# Tuning a minibinder against the response regulatory domain of OmpR

The binder covered a patch on the response regulatory domain of OmpR, a DNA-binding dual transcriptional regulator from Escherichia coli. The patch combined a helix bearing leucines and a tyrosine, a neighbouring loop and the start of another helix, with charged residues around its nonpolar centre.

Target sequence: KILVVDDDMRLRALLERYLTEQGFQVRSVANAEQMDRLLTRESFHLMVLDLMLPGEDGLSICRRLRSQSNPMPIIMVTAKGEEVDRIVGLEIGADDYIPKPFNPRELLARIRAVL

Starting binder, 94 residues: PSREERVEAAKQELRGIADEFELRVYQNLPRSEREIPFRVADEMKEIVERAESLEDVEEAKRRLIEKLERYASTLGDEFENVKEFIRELIERLQ

Predicted complex (target, then binder):
């Protein structure tokens, strides 16, 4: 069961469809507030977390979850040219990174490798 | 697996390629350039869903390749990255 956090509604819809076709159960939310509400009711095996979110950004979310001892695997999705944020994210405890625009098969492979 | 299970597995593979194409279109083309390739993706999915046999699936592969090649032929050099991922998809259909 995979949780996708990304503020881009069309990308969420397309990615949810793609991953569902690959055999995963997928939920998606637009921001940290929606994520927090969902996590009170459901658990997930992996999160795909966009770095560039309005409000609380992906680095802050990852840091907060790890500070709460949440071990859920996190694959960060980074914006083009965000090399520094990728390095910081690994130091905070993200499990892997993939740049945007991403190759869907590469994302799928990274998901399978973490699970 | 039964013949029906093999057909469904083959169709899921083709659906995945169409969905992957749509994802890559969304991420790699400006909004003004997406209408045509989104329509191509929809047509690919329609072709896949109509397949009922392994023979139909092989014909669907050929038709998907044809649609992708036709769309790619309309793209200028400024869209070389798009032509590249289309070539990757075509190779996987073969």
């Amino acid at each position: 069961k995979i949780l996708v956090v990304d503020d881009d509604m069309r990308l969420r819809a397309l990615l949810e469809r793609y991953l569902t076709e690959q055999g995963f159960q997928v939920r998606s939310v637009a921001n940290a507030e929606q994520m927090d509400r969902l996590l009170t009711r459901e658990s997930f095996h992996l999160m795909v977390l966009d770095l560039m979110l309005p409000g609380e950004d992906g680095l802050s979310i990852c840091r907060r979850l790890r500070s709460q001892s949440n071990p859920m695997p996190i694959i960060m999705v980074t914006a083009k040219g965000e090399e520094v944020d990728r390095i910081v994210g690994l130091e905070i405890g993200a499990d892997d990174y993939i740049p945007k625009p991403f190759n869907p098969r590469e994302l799928l492979a990274r998901i399978r490798a973490v699970l | 697996p039964s013949r029906e299970e093999r057909v469904e597995a083959a169709k899921q593979e083709l659906r995945g390629i169409a969905d992957e194409f749509e994802l890559r279109v969304y991420q790699n083309l400006p909004r003004s350039e997406r209408e045509i390739p989104f329509r191509v993706a929809d047509e690919m999915k329609e072709i896949v869903e109509r397949a009922e046999s392994l023979e139909d699936v092989e014909e669907a592969k050929r038709r998907l390749i044809e649609k992708l090649e036709r769309y790619a032929s309309t793209l200028g050099d400024e869209f070389e990255n798009v032509k590249e991922f289309i070539r990757e998809l075509i190779e996987r259909l073969q």

Binder helix 1 lay across target L11, L14, L15 and Y18 and reached the stretch from P101 to P104. Target D8, R10, R17, E21 and R105 formed the charged rim. Every structure and binding outcome here was computed, and none was measured. Each candidate was built on the best design so far, called the template, and compared with it. Changes always refer to binder positions.

## 1. Positions 12, 22 and 27

The first candidate combined Q to R at position 12, E to K at position 22 and Q to L at position 27. Binder Q12 had grazed target E21, while E22 had formed salt bridges with target R10 and R17 and rested on L14. Binder Q27 had lain against target L11, P101 and F102, hydrogen bonding to the F102 backbone.

With these changes in place, predicted binding was far weaker than for the template, which was kept. No reliable bound arrangement emerged, so there were no new contacts to read, and no single change could be blamed.

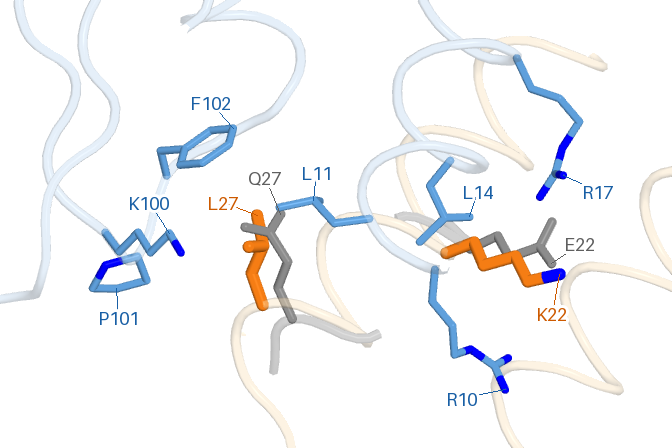
Q to L at position 27 and E to K at position 22, with old side chains gray, new ones orange and target residues, including R10, R17 and F102, blue. Only one of the repeated predictions is pictured each time, with dashes for its possible hydrogen bonds; the text goes by what most predictions agree on, which may be fewer bonds.

## 2. Positions 31 and 88

This candidate paired R to E at position 31, in helix 2, with E to D at position 88, in helix 4. Binder R31 had made no lasting target contact, and E88 had only brushed target N103.

The pair probably hurt predicted binding, and the template stayed. Neither new residue touched the target consistently. Binder Q12 gained a hydrogen bond to target E21 and binder R24 left target N103, but these shifts offered no clear explanation.

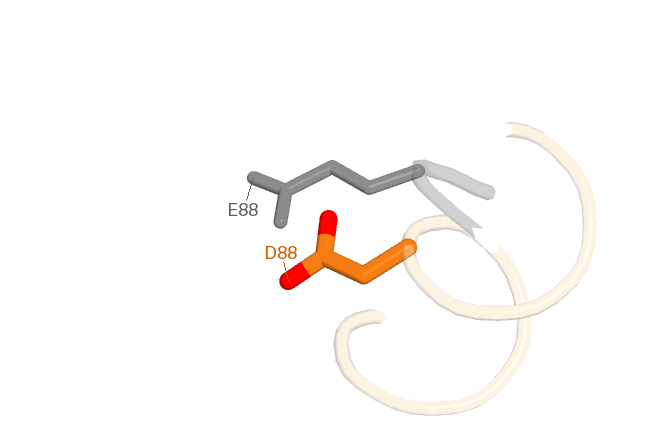
E to D at position 88, with the old binder laid onto the new pose and no target residue near enough to draw.

## 3. Positions 24, 31 and 88

Here R to Y at position 24 joined R to E at position 31 and E to D at position 88. Binder R24, in helix 1, had leaned on target N103 and P104, whereas the other two had made little or no contact.

This candidate was predicted to bind slightly more tightly, and all three changes entered the template. Binder Y24 rested on target P104, binder F85 gained contact with target N103 and P104, and binder E20 formed a hydrogen bond to target Y18. Only the tyrosine distinguished this candidate from the previous one, so it likely supplied the gain. Aromatic rings often sit well against proline.

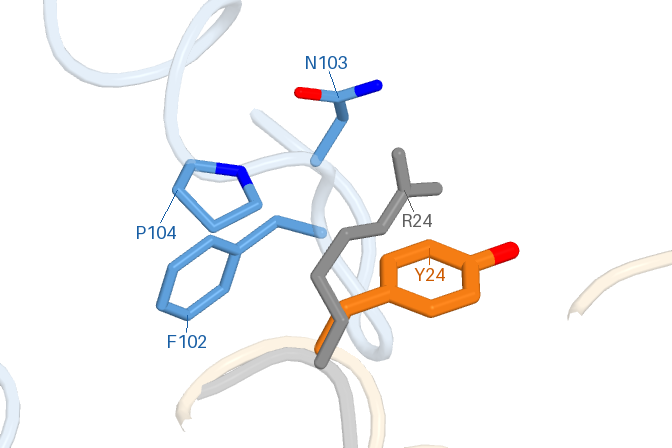
R to Y at position 24, beside target F102, N103 and P104.

## 4. Position 38

The change was F to W at position 38, in helix 2, where the phenylalanine had lain against target R10.

When tryptophan went in, computed binding stayed about level, and the template kept F38. Binder W38 still met target R10, while binder F85 lost target N103. The larger ring apparently found nothing more to grip.

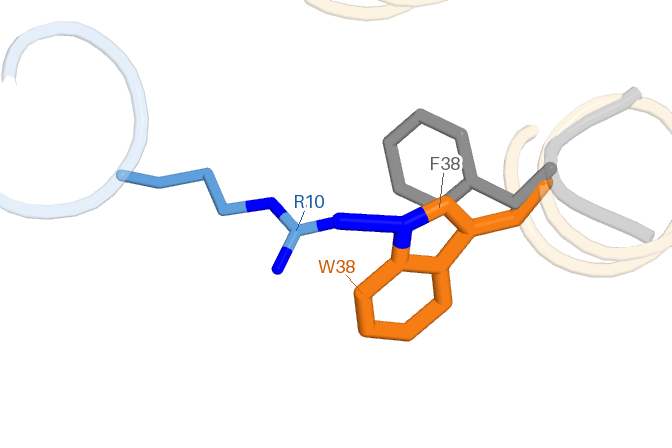
F to W at position 38, beside target R10.

## 5. Position 92

This candidate carried R to Y at position 92, in helix 4. The arginine had touched target R105, placing two positive charges close together.

Once the binder carried this tyrosine, its predicted affinity fell, and the change was dropped. Binder Y92 still touched target R105. Binder E20 gained a salt bridge to that arginine but lost its hydrogen bond to target Y18, and binder N28 and F85 lost target P101 and N103, respectively. Those losses may have outweighed any relief from repulsion.

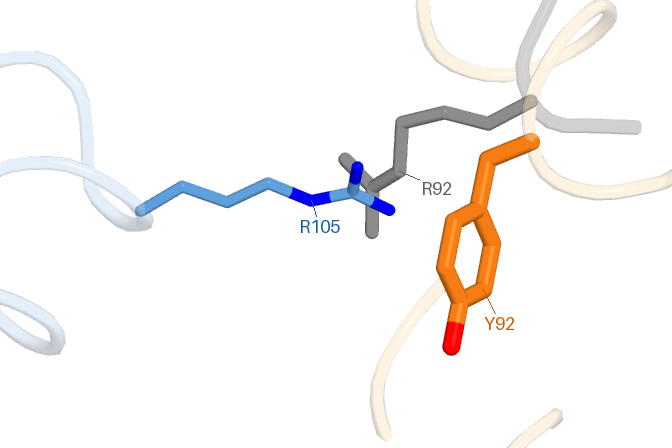
R to Y at position 92, beside target R105.

## 6. Position 27

Next came Q to M at position 27. The glutamine had fitted against target L11, P101 and F102, with a hydrogen bond to the F102 backbone.

With methionine in place, modelled binding was far weaker, so the template stood. Binder M27 retained target L11 and F102 but lost P101 and the hydrogen bond. Binder L23, Y24 and N28 picked up contacts with target F102, while binder D19 lost target Y18 and binder R92 lost target R105. In this template, the glutamine's amide may have helped seat the helix.

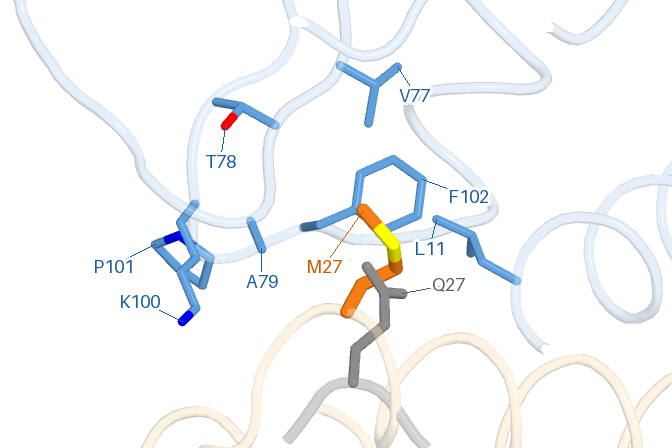
Q to M at position 27, among target residues including L11, P101 and F102.

## 7. Positions 12 and 38

This candidate joined Q to R at position 12 with F to L at position 38. Binder Q12 had skimmed target E21, and binder F38 had rested on target R10.

The two changes hurt predicted binding badly and were discarded. Binder R12 made fuller contact with target E21, while binder L38 hardly reached target R10. Such modest shifts did not explain so large a loss, and neither change was tested alone.

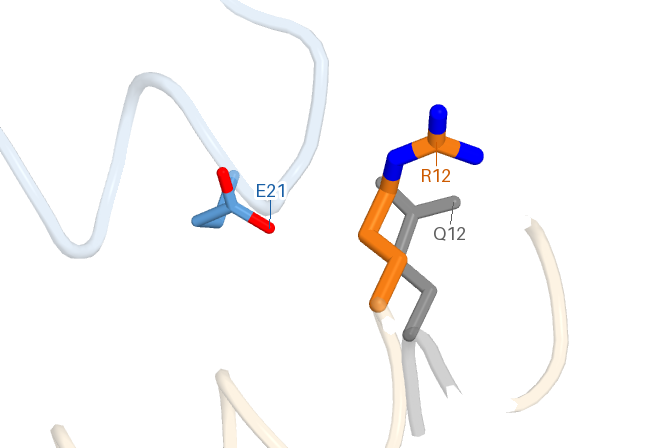
Q to R at position 12, beside target E21.

## 8. Positions 12, 15 and 19

Three changes fell in helix 1: Q to F at position 12, R to L at position 15 and D to L at position 19. Binder R15 had touched target E21, as Q12 had faintly, and binder D19 had lain against target R17 and Y18.

This candidate was predicted to bind more loosely, leaving the template unchanged. All three new side chains met target E21, and binder L19 kept target R17 and Y18. Binder E22 lost both salt bridges, and binder F85 lost target N103. Surrounding the target's glutamate with nonpolar groups may have deprived it of water without supplying a polar partner.

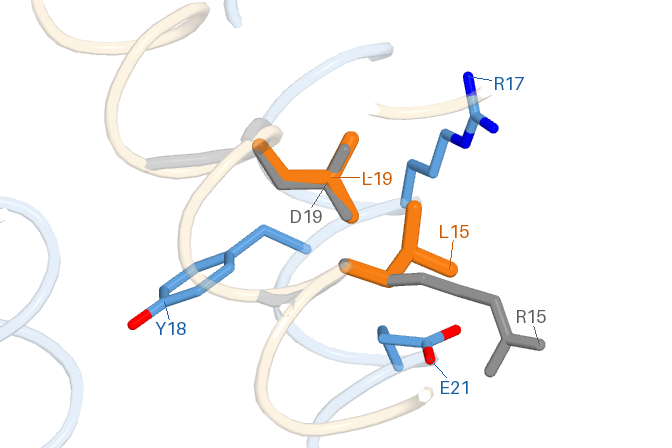
D to L at position 19 and R to L at position 15, beside target R17, Y18 and E21.

## 9. Positions 22 and 28

This candidate combined E to K at position 22 with N to V at position 28. Binder E22 had bridged to target R10 and R17 and touched L14, while binder N28 had rested on target P101.

When both changes were made, computed binding went up, and the candidate became the template. Binder K22 kept target L14 but gave up the salt bridges and sat near the like charge of target R17. Binder V28 stayed on target P101, and binder E20 lost target R105.

Valine may have suited the nonpolar proline ring better than asparagine, although neither change was isolated. The salt bridges were evidently dispensable here, and lysine alone seemed unlikely to explain candidate 1.

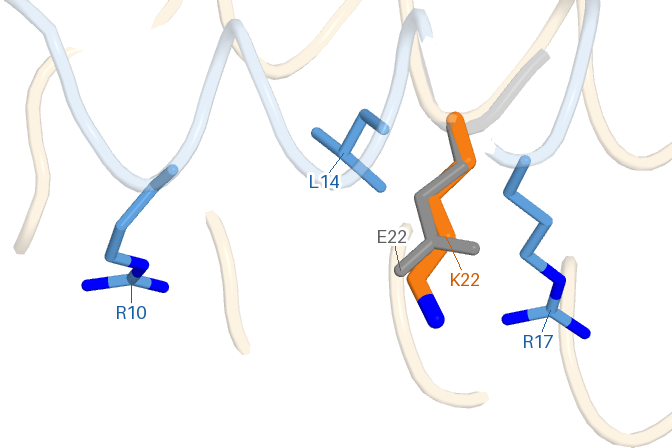
E to K at position 22, beside target R10, L14 and R17.

## 10. Positions 16 and 27

Here G to V at position 16 accompanied Q to M at position 27. Binder G16 had just reached target Y18 and Q22. Binder Q27 had still held target L11, P101 and F102, including the backbone hydrogen bond.

With the binder carrying both, its predicted affinity held roughly steady, and neither was adopted. Binder V16 lightly touched target Y18, E21 and Q22. Binder M27 lacked the hydrogen bond but, unlike in candidate 6, kept target P101 along with L11 and F102. The cost of methionine thus seemed to depend on its neighbours, with V16 or the changes at positions 22 and 28 perhaps compensating.

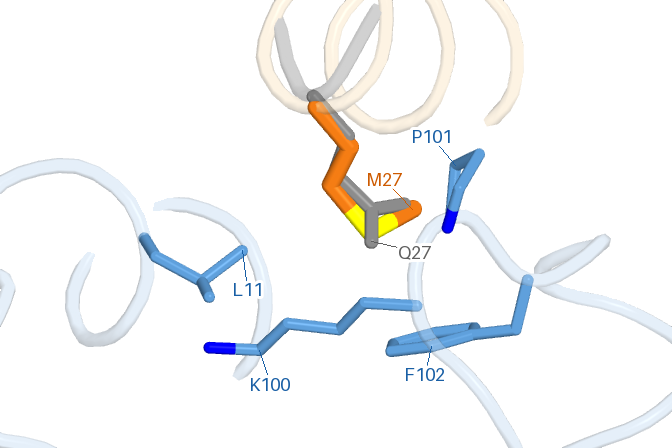
Q to M at position 27, beside target L11, K100, P101 and F102.

## 11. Position 45

The change was K to F at position 45, in helix 2. The lysine had formed a salt bridge with target E21 while lying near the positive charge of target R17.

With phenylalanine in place, predicted binding was slightly stronger, and F45 joined the template. Its ring lay against target R17, while target E21 gained a salt bridge from binder R15 and closer contact with binder Q12. The change plausibly replaced repulsion with a favourable meeting of ring and arginine, without leaving the glutamate unpaired.

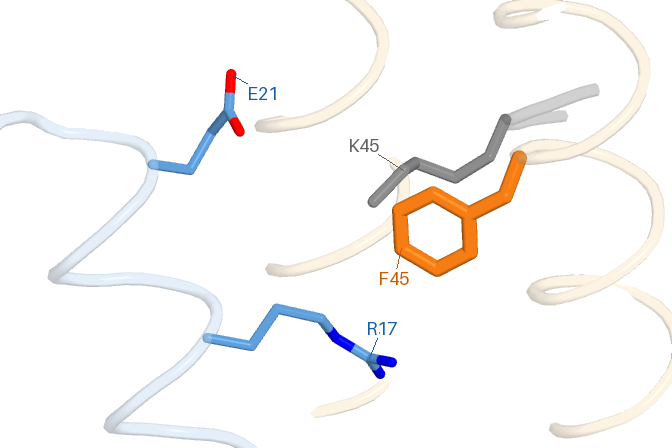
K to F at position 45, beside target R17 and E21.

## 12. Position 23

This candidate carried L to F at position 23. The leucine had sat in the middle of the interface, against target L14, L15, Y18 and P104.

The change hurt modelled binding severely and was not kept. Binder F23 reached target L11 and F102 and retained L14, L15 and P104, but lost Y18. Binder D19 also left target Y18, and binder Q12 and R15 no longer rested on target E21. The ring was probably too bulky for this spot and displaced the helix.

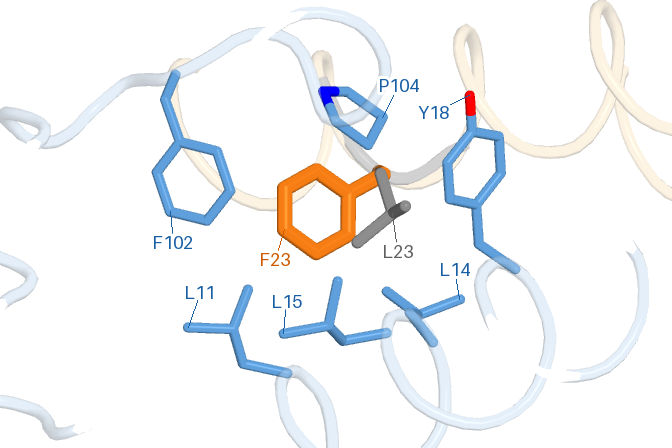
L to F at position 23, among target L11, L14, L15, Y18, F102 and P104.

## 13. Position 22

Next came K to V at position 22. The lysine had touched target L14, with its charge near target R17.

This candidate was predicted to bind slightly more loosely, so the template kept K22. Binder V22 still met target L14. Elsewhere, binder L23 gained target F102, binder F38 gained target L14, and binder E35 formed a salt bridge with target R10. These contacts did not account for the dip, though valine's branched side chain generally suits a helix less well than lysine's.

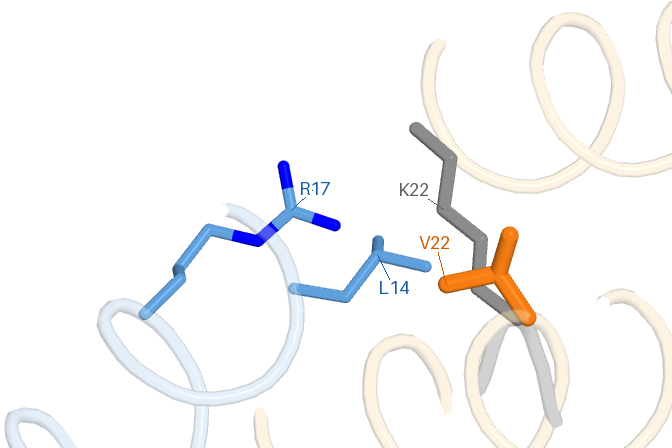
K to V at position 22, beside target L14 and R17.

## 14. Positions 23 and 45

This candidate paired L to W at position 23 with F to G at position 45. Binder L23 had nestled among target L14, L15, Y18 and P104, and binder F45 had covered target R17.

When both were introduced, computed binding went down sharply, and the template stayed. The binder could not be placed on the target with any certainty. Crowding by tryptophan would agree with candidate 12, but glycine also removed a contacting ring and may have loosened helix 2.

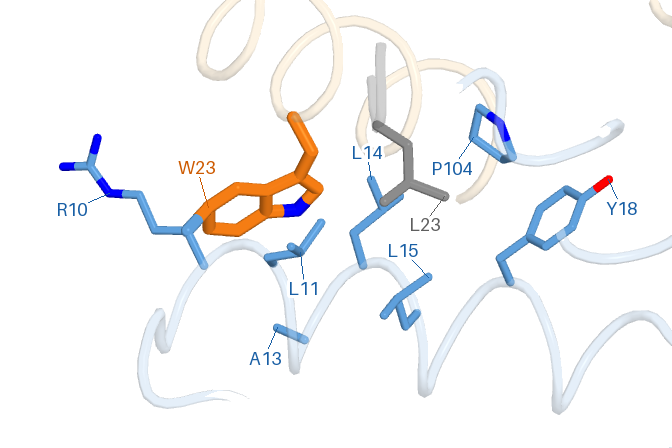
L to W at position 23, with target residues including L14, L15, Y18 and P104.

## 15. Position 19

The change was D to A at position 19. In the current template, the aspartate had formed a salt bridge with target R17 and touched Y18.

Once the binder carried alanine, its predicted affinity rose, and this candidate became the template. Binder A19 lay against target R17 and Y18. Binder D88 gained a salt bridge to target R105, while binder E20 lost its hydrogen bond to target Y18. Alanine favours helices and may have fitted here without the cost of partly burying a charge. Leucine at this position had come with two other changes, so candidate 8 allowed no direct comparison.

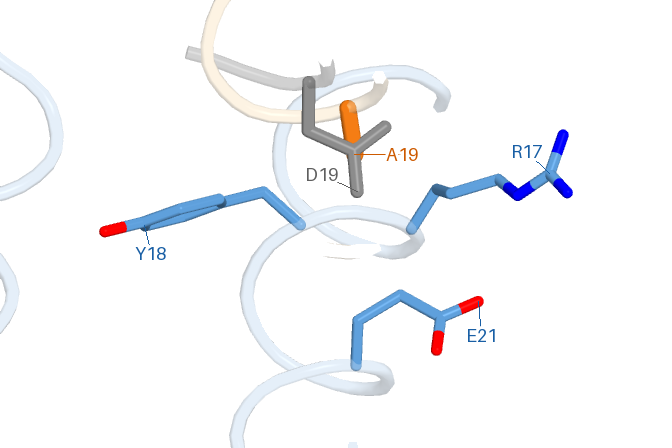
D to A at position 19, beside target R17, Y18 and E21.

## 16. Position 38

This candidate carried F to Y at position 38, adding a hydroxyl to the ring that had rested on target R10.

With tyrosine in place, predicted binding was about the same as for the template, which was retained. Binder Y38 left target R10 and only grazed L14, suggesting that the arginine contact mattered little by itself.

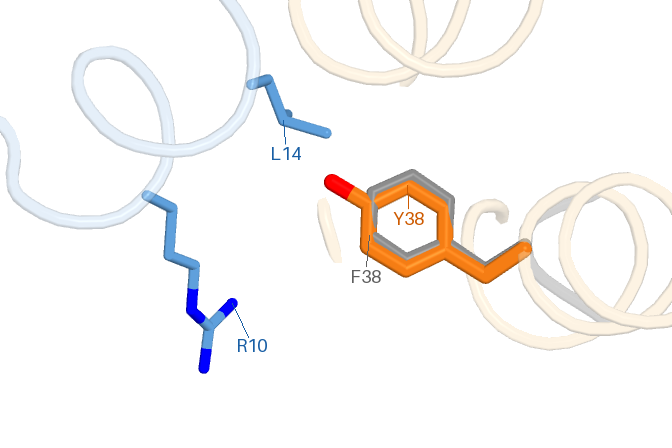
F to Y at position 38, beside target R10 and L14.

## The resulting design and the target's preferences

Candidate 15 was the best overall, with far stronger predicted binding than the start and a confidently modelled interface. It carried the new binder residues A19, K22, Y24, V28, E31, F45 and D88.

Final sequence: PSREERVEAAKQELRGIAAEFKLYVYQVLPESEREIPFRVADEMFEIVERAESLEDVEEAKRRLIEKLERYASTLGDEFENVKEFIRDLIERLQ

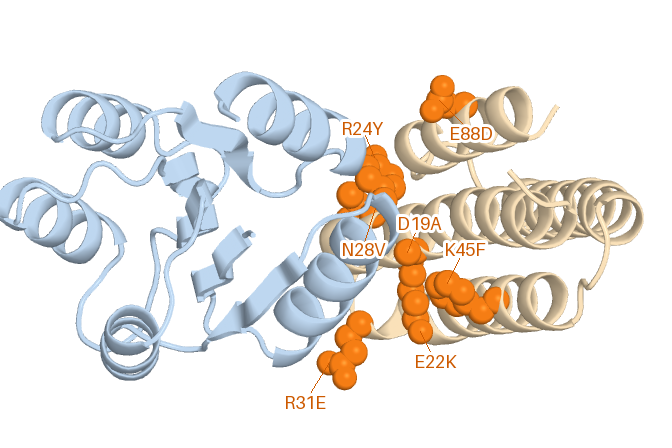
The whole final complex, with the target pale blue, the binder pale orange and side chains that differ from the start as orange spheres.

The predictions favoured an interface carried by binder helix 1. At its centre they preferred leucine at position 23, against target L14, L15, Y18 and P104. Glutamine was the safest choice at position 27, where it bonded to the target F102 backbone. Binder E20 and Y26 also made broad contact but were never varied.

Around this centre, the predictions favoured a small, uncharged residue at position 19 and aromatic rings at positions 24 and 45, facing target P104 and R17. Lysine at position 22 and valine at position 28 were favoured as a pair. Position 38 accepted each aromatic residue tried, and position 92 did better with arginine than tyrosine.

The predictions argued against large rings at position 23 and against a wholly nonpolar set at positions 12, 15 and 19, around target E21. Arginine at position 12 appeared only in much poorer candidates, though never alone. Salt bridges to target R10 and R17 were not required, and the favoured design instead met those arginines with nonpolar side chains while keeping polar partners for target E21.